# Fitting a nanobody to a Uma2 family endonuclease

A proline in a helix marks the spot where the starting nanobody's CDR1 and CDR3 loops meet the target, a Uma2 family endonuclease from Bradyrhizobium.

Target sequence: MLWPAPEGHNVICSNVQTAFVPAGKKKGCRTASSDTAVQTGPDTIRYPDVVVDCGPPNAAAMTASNPTLIVEVSSPGTAVFDYQERLGEYQDLKSVDTVIQIESEIALVKVHRRQEDGRWTEEKFEEFDVAIPLPTLGTSITLNEIYDTLDVRPRPRLQIVRSDHTPR

Starting nanobody: QVQLQESGGGLVQPGGSLRLSCAASGSKISNQFMGWYRQDPGKGRELVALIIDDDKTHYAGSVKGRFTISRDNAKNTVYLEMSSLKPEDTAVYYCNAMPYDKAGGLKSFWGQGTQVTVSS

All structures and effects on binding here are computed predictions, not measurements. Numbering is sequential along each chain and follows no antibody scheme. Every change is made in the binder, on the running best, which at first is the starting design.

## Trial 1

Phe33 in CDR1 rests on target Pro133, Leu134, Pro135, Gly138 and Thr139. What does tryptophan in place of Phe33 do?

The design ranks far worse and has no reliable docked position. The larger ring may not fit against this stretch of the target.

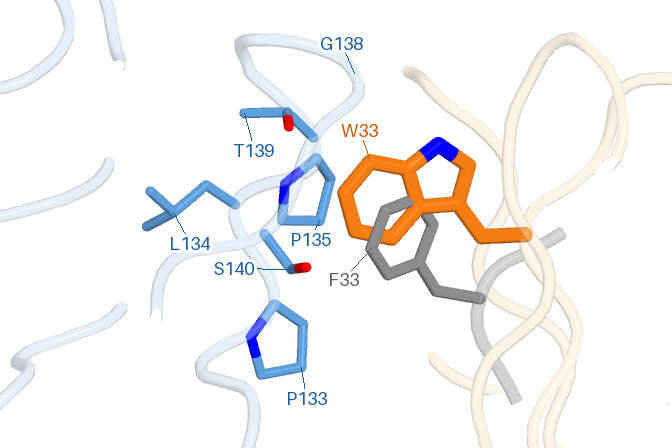
Tryptophan (orange) in place of Phe33 (gray), with target Pro133, Pro135 and Gly138 among the residues in blue. Throughout, dashed lines are the polar contacts of just the one model drawn; the text goes by what most predictions agree on, which may be fewer bonds.

## Trial 2

Tyr100 in CDR3 lies against target Pro135 and Thr136. How does methionine in place of Tyr100 fare?

It ranks far worse, leaving the binder's placement uncertain. A flexible chain probably covers this helix less well than a flat ring.

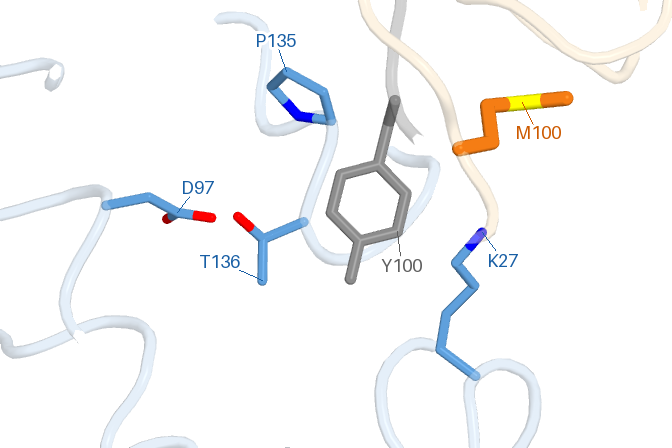
Methionine in place of Tyr100, with target Lys27, Pro135 and Thr136.

## Trial 3

Leu50 in CDR2 touches target Pro133, a strand residue. What follows from glutamine in place of Leu50?

The result ranks far worse, and no convincing complex emerges. A polar amide is likely a poor partner for proline's hydrocarbon ring.

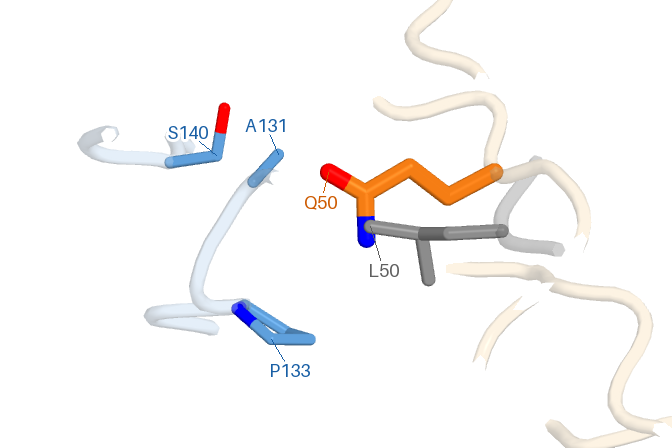
Glutamine in place of Leu50, with target Ala131, Pro133 and Ser140.

## Trial 4

In CDR3, Tyr100 meets target Pro135 and Thr136, while Phe109 grazes target Glu116. What about histidine in place of Tyr100 and tyrosine in place of Phe109?

The pair ranks worse, without a dependable pose. Histidine's smaller, more polar ring may be responsible, but the changes are not separated here.

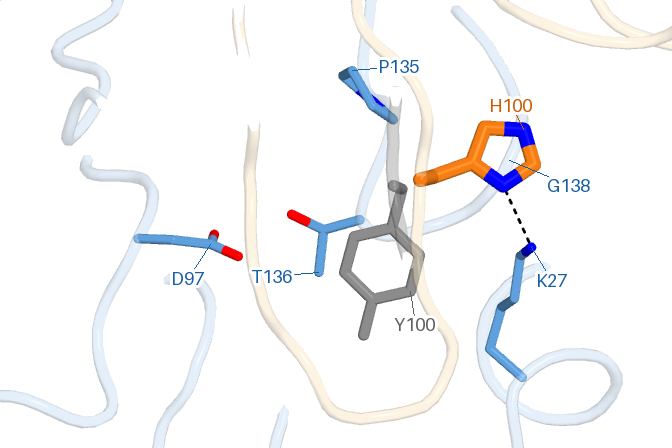
Histidine in place of Tyr100, with target Lys27, Pro135 and Thr136.

## Trial 5

Tyr100 still sits on target Pro135 and Thr136, and Ser108 in CDR3 hydrogen-bonds to target Gln115. How do phenylalanine in place of Tyr100 and asparagine in place of Ser108 compare?

Together they rank better and become the running best. Phe100 contacts target Cys54, Thr68 and Thr136, while Asn108 only brushes target Gln115 and Glu116. Among other shifts, binder Asp53 gains a salt bridge to target Lys27, and binder Tyr37 loses its hydrogen bond to target Glu123. Shedding the hydroxyl may let the ring settle on less polar surface, though neither change can be credited alone.

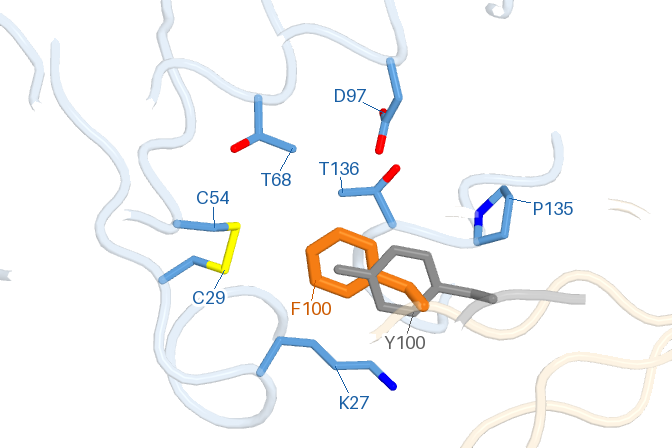
Phenylalanine in place of Tyr100, with target Cys54, Thr68 and Thr136.

## Trial 6

Phe100 now touches target Cys54, Thr68 and Thr136, and Asn108 skims target Gln115 and Glu116. What happens with methionine in place of Phe100 and glycine in place of Asn108?

This design ranks far worse and cannot be placed with confidence. Losing the ring, loosening the loop with glycine, or both could explain it.

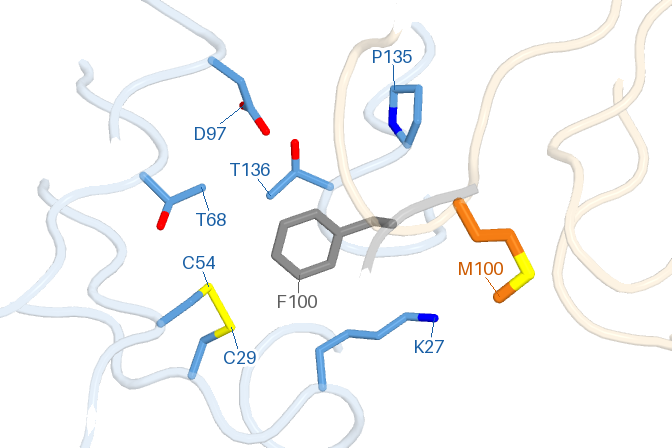
Methionine in place of Phe100, with target Cys54, Thr68 and Thr136.

## Trial 7

Asn31 in CDR1 has no consistent target contact, while Ile52 in CDR2 leans on target Gly138 and Thr139. What comes of leucine in place of Asn31 and leucine in place of Ile52?

The design ranks better, and both changes carry forward. Leu52 lies on target Thr139 and Ser140, while Leu31 finds no regular partner. Binder Asp54 loses a salt bridge to target Lys26, and binder Lys102 leaves target Cys54. Leucine's shape may suit the strand better, although an indirect effect from position 31 remains possible.

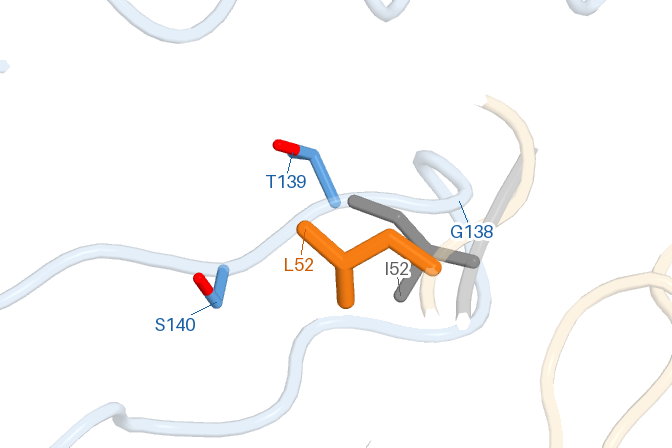
Leucine in place of Ile52, with target Gly138, Thr139 and Ser140.

## Trial 8

Binder Phe109 now makes no lasting contact with the target. Does tyrosine in place of Phe109 matter?

It ranks about the same and is not kept. Tyrosine does not engage the target either, which hints that histidine caused the drop in trial 4.

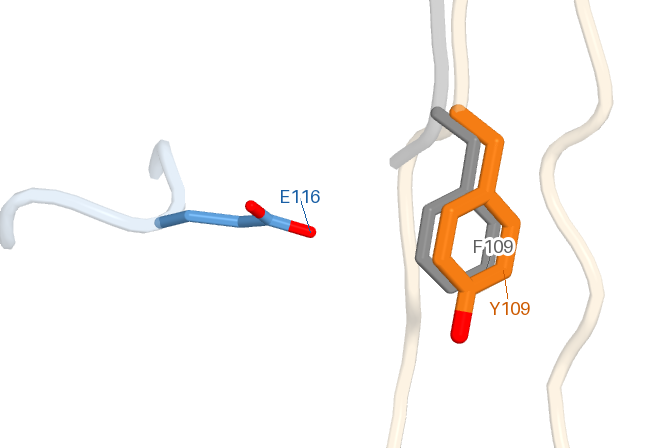
Tyrosine in place of Phe109, with target Glu116.

## Trial 9

In CDR3, Lys102 touches target Gly28, and Leu106 touches target Asp97 and Pro135. How do phenylalanine in place of Lys102 and threonine in place of Leu106 fare?

They rank worse. Phe102 reaches target Cys29 and Cys54, and Thr106 hydrogen-bonds to target Asp97 while staying on Pro135. However, binder Asp53 loses its backbone hydrogen bond to target Gly138. With gains and losses mixed, the contacts do not clearly explain the result.

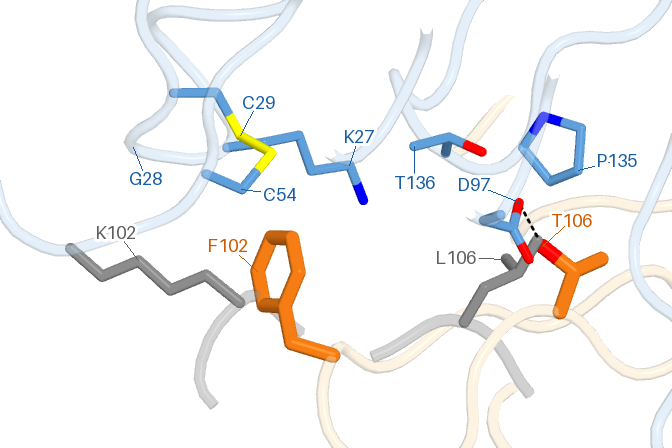
Phenylalanine in place of Lys102 and threonine in place of Leu106, with target Cys29, Cys54, Asp97 and Pro135.

## Trial 10

Phe100 nestles among target Lys27, Cys54, Thr68 and Thr136. What does methionine in place of Phe100 do alone?

It ranks far worse, with no trustworthy pose. As in trial 2, the site seems to need a ring, and its loss could suffice to explain trial 6.

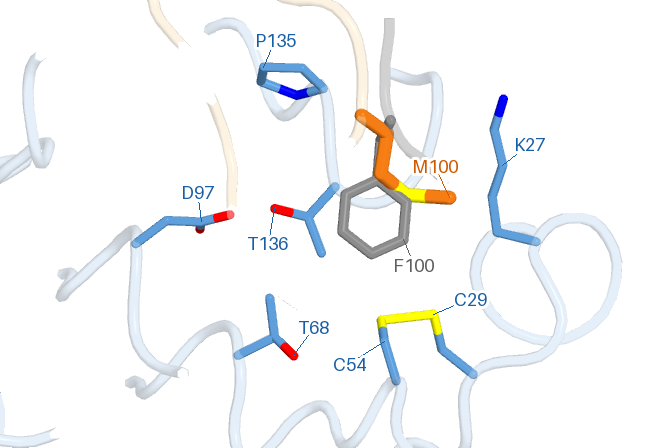
Methionine in place of Phe100, with target Lys27, Cys54, Thr68 and Thr136.

## Trial 11

Lys102 rests against Gly28 in a target loop. What is the effect of leucine in place of Lys102?

Leucine ranks better and joins the running best. It keeps the Gly28 contact and adds target Cys54, though binder Phe100 slips off target Thr68. A compact, uncharged side chain probably suits this glycine and cysteine surface.

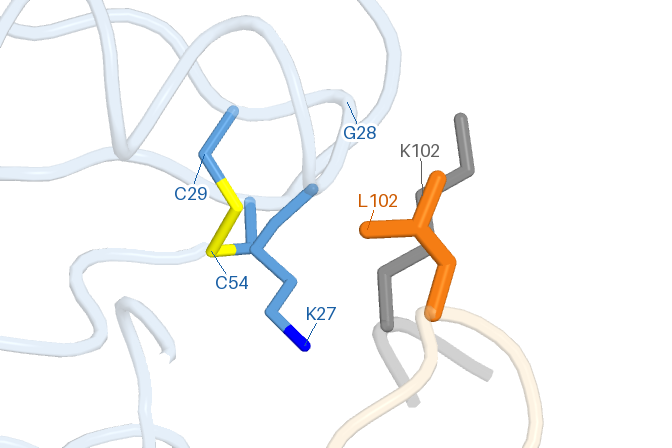
Leucine in place of Lys102, with target Gly28 and Cys54.

## Trial 12

Phe100 contacts target Lys27, Cys29, Cys54 and Thr136, and Leu102 covers target Gly28 and Cys54. What about threonine in place of Phe100 and glutamine in place of Leu102?

The combination ranks far worse and yields no credible complex. Both changes put polar groups where nonpolar packing was, so either could be at fault.

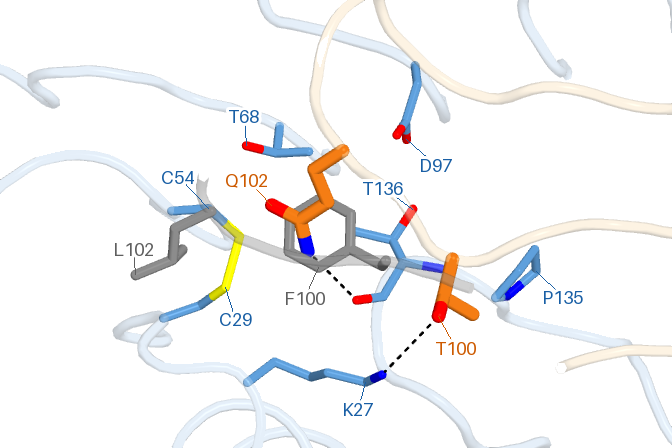
Threonine in place of Phe100 and glutamine in place of Leu102, with target Lys27, Cys29, Cys54 and Thr136.

## Trial 13

Phe33 covers target Pro135 and its neighbours. Asp53 in CDR2 forms a salt bridge with target Lys27 and a backbone hydrogen bond with target Gly138. What follows from isoleucine in place of Phe33 and asparagine in place of Asp53?

The design ranks far worse, and its docking is uncertain. Removing the charge that pairs with Lys27 is a plausible cause, but isoleucine may also fit poorly.

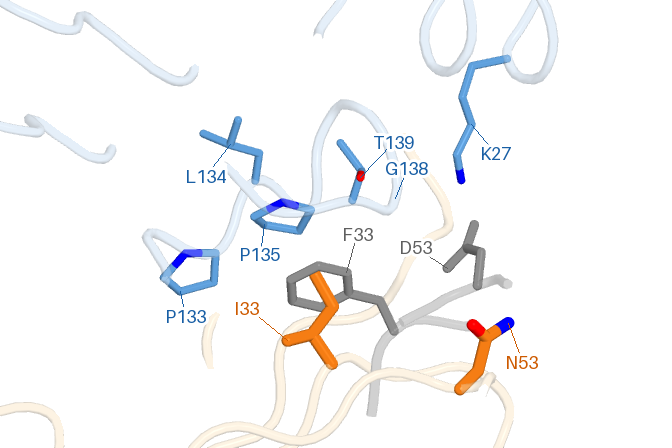
Isoleucine in place of Phe33 and asparagine in place of Asp53, with target Lys27, Pro135 and Gly138.

## Trial 14

Phe33 still spans target Pro133, Leu134, Pro135, Gly138 and Thr139. How does asparagine in place of Phe33 compare?

It ranks better and is kept. Asn33 touches target Pro135 and hydrogen-bonds to its backbone. Binder Leu52 now also reaches target Pro133 and Pro135, and binder Asp54 gains a backbone hydrogen bond to target Gly138. The smaller residue may let CDR2 settle closer, consistent with tryptophan's poor showing.

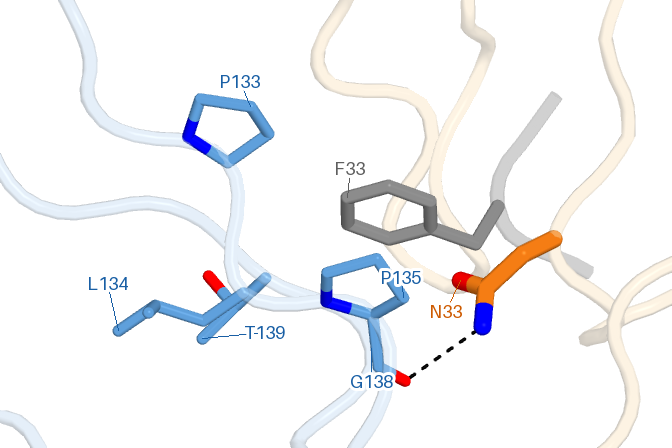
Asparagine in place of Phe33, with target Pro133, Pro135 and Gly138.

## Trial 15

His58 in CDR2 hydrogen-bonds to the backbone of target Ala131 and lies on target Pro133. Lys107 in CDR3 has no stable target partner. What happens with asparagine in place of His58 and arginine in place of Lys107?

The pair ranks far worse. Asn58 keeps the hydrogen bond but rests on Ala131 instead of Pro133, and Arg107 stays unengaged. The binder shifts, and its Trp110 loses a hydrogen bond to target Glu116. Histidine's ring may help set the orientation, though arginine's role is not isolated.

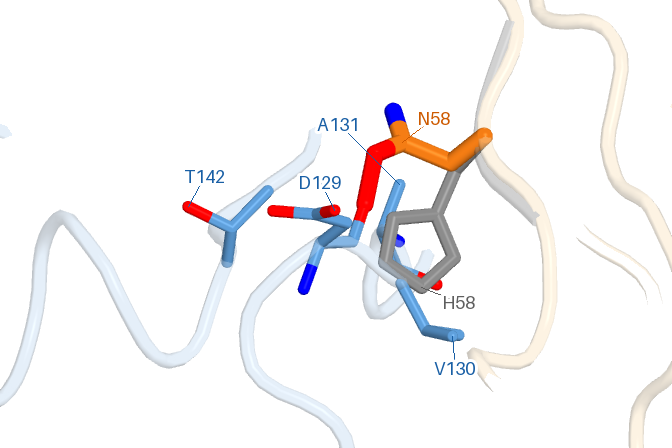
Asparagine in place of His58, with the old binder laid onto the new pose and target Asp129, Val130, Ala131 and Thr142.

## Trial 16

Leu106 presses on target Pro135, and Asn108 on target Glu116. What do phenylalanine in place of Leu106 and arginine in place of Asn108 bring?

They rank far worse, with no well-defined pose. Arginine could in principle pair with glutamate, but either larger side chain may crowd the interface.

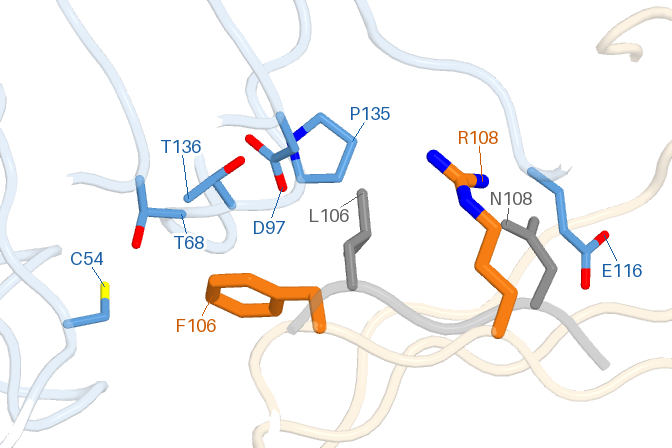
Phenylalanine in place of Leu106 and arginine in place of Asn108, with target Asp97, Glu116 and Pro135.

## Trial 17

Binder Asp54 in CDR2 hydrogen-bonds to target Gly138 and Thr139, while Leu102 meets target Gly28 and Cys54. How do glycine in place of Asp54 and tryptophan in place of Leu102 fare?

This variant ranks far worse and lacks a reliable placement. Glycine may slacken CDR2 and forfeit the Thr139 bond, and tryptophan may be too bulky.

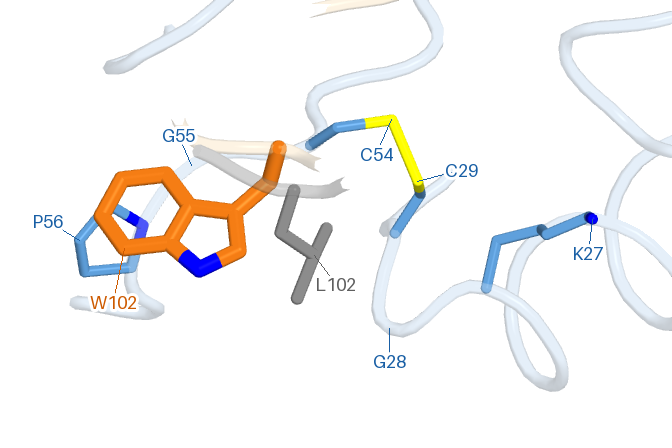
Tryptophan in place of Leu102, with target Gly28, Cys29 and Cys54.

## Trial 18

Asn33 touches target Pro135 and hydrogen-bonds to its backbone. What does threonine in place of Asn33 do?

It ranks about level, so asparagine stays. Thr33 touches Pro135 without the hydrogen bond, and binder Leu52 gains target Gly138 while losing Pro133, Pro135 and Ser140. Small size at position 33 may therefore matter more than those particular contacts.

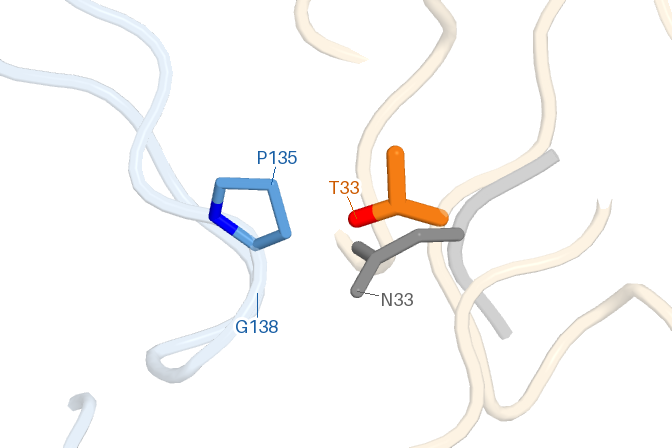
Threonine in place of Asn33, with target Pro135 and Gly138.

## What this target wants

The overall best is the design from trial 14, which ranks far better than the start and has a confidently predicted interface. It carries Leu31, Asn33, Leu52, Phe100, Leu102 and Asn108.

Final nanobody: QVQLQESGGGLVQPGGSLRLSCAASGSKISLQNMGWYRQDPGKGRELVALILDDDKTHYAGSVKGRFTISRDNAKNTVYLEMSSLKPEDTAVYYCNAMPFDLAGGLKNFWGQGTQVTVSS

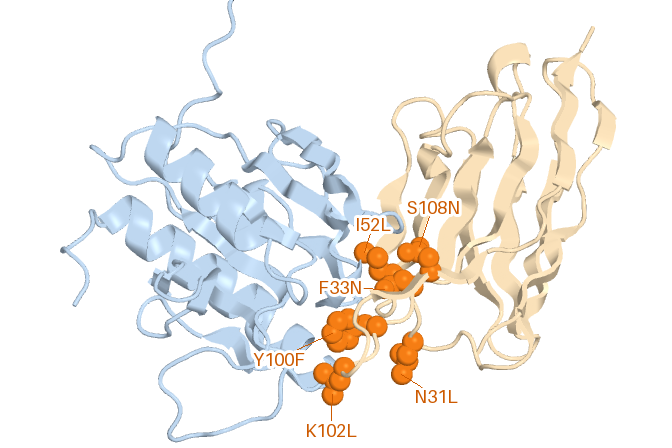
The whole final complex, with the target pale blue, the binder pale orange and the side chains that differ from the start as orange spheres.

The predictions favor nonpolar cover for target Pro133 and Pro135, supplied by binder Leu50, Leu52, Met98 and Leu106, alongside a small polar residue, asparagine or threonine, at position 33. Around target Cys54, they favor phenylalanine at binder position 100 and leucine at 102.

Polar contacts complete the modelled interface. Binder Asp53 pairs with target Lys27, binder Asp53 and Asp54 bond backbone to backbone with target Gly138, and binder His58 and Trp110 hydrogen-bond to target Ala131 and Glu116, respectively.

In the binder, the predictions disfavor tryptophan at 33, glutamine at 50 and methionine at 100. Less certainly, because these changes come in pairs, they also disfavor replacing Asp53, Asp54 or His58, or adding bulk at 102, 106 or 108.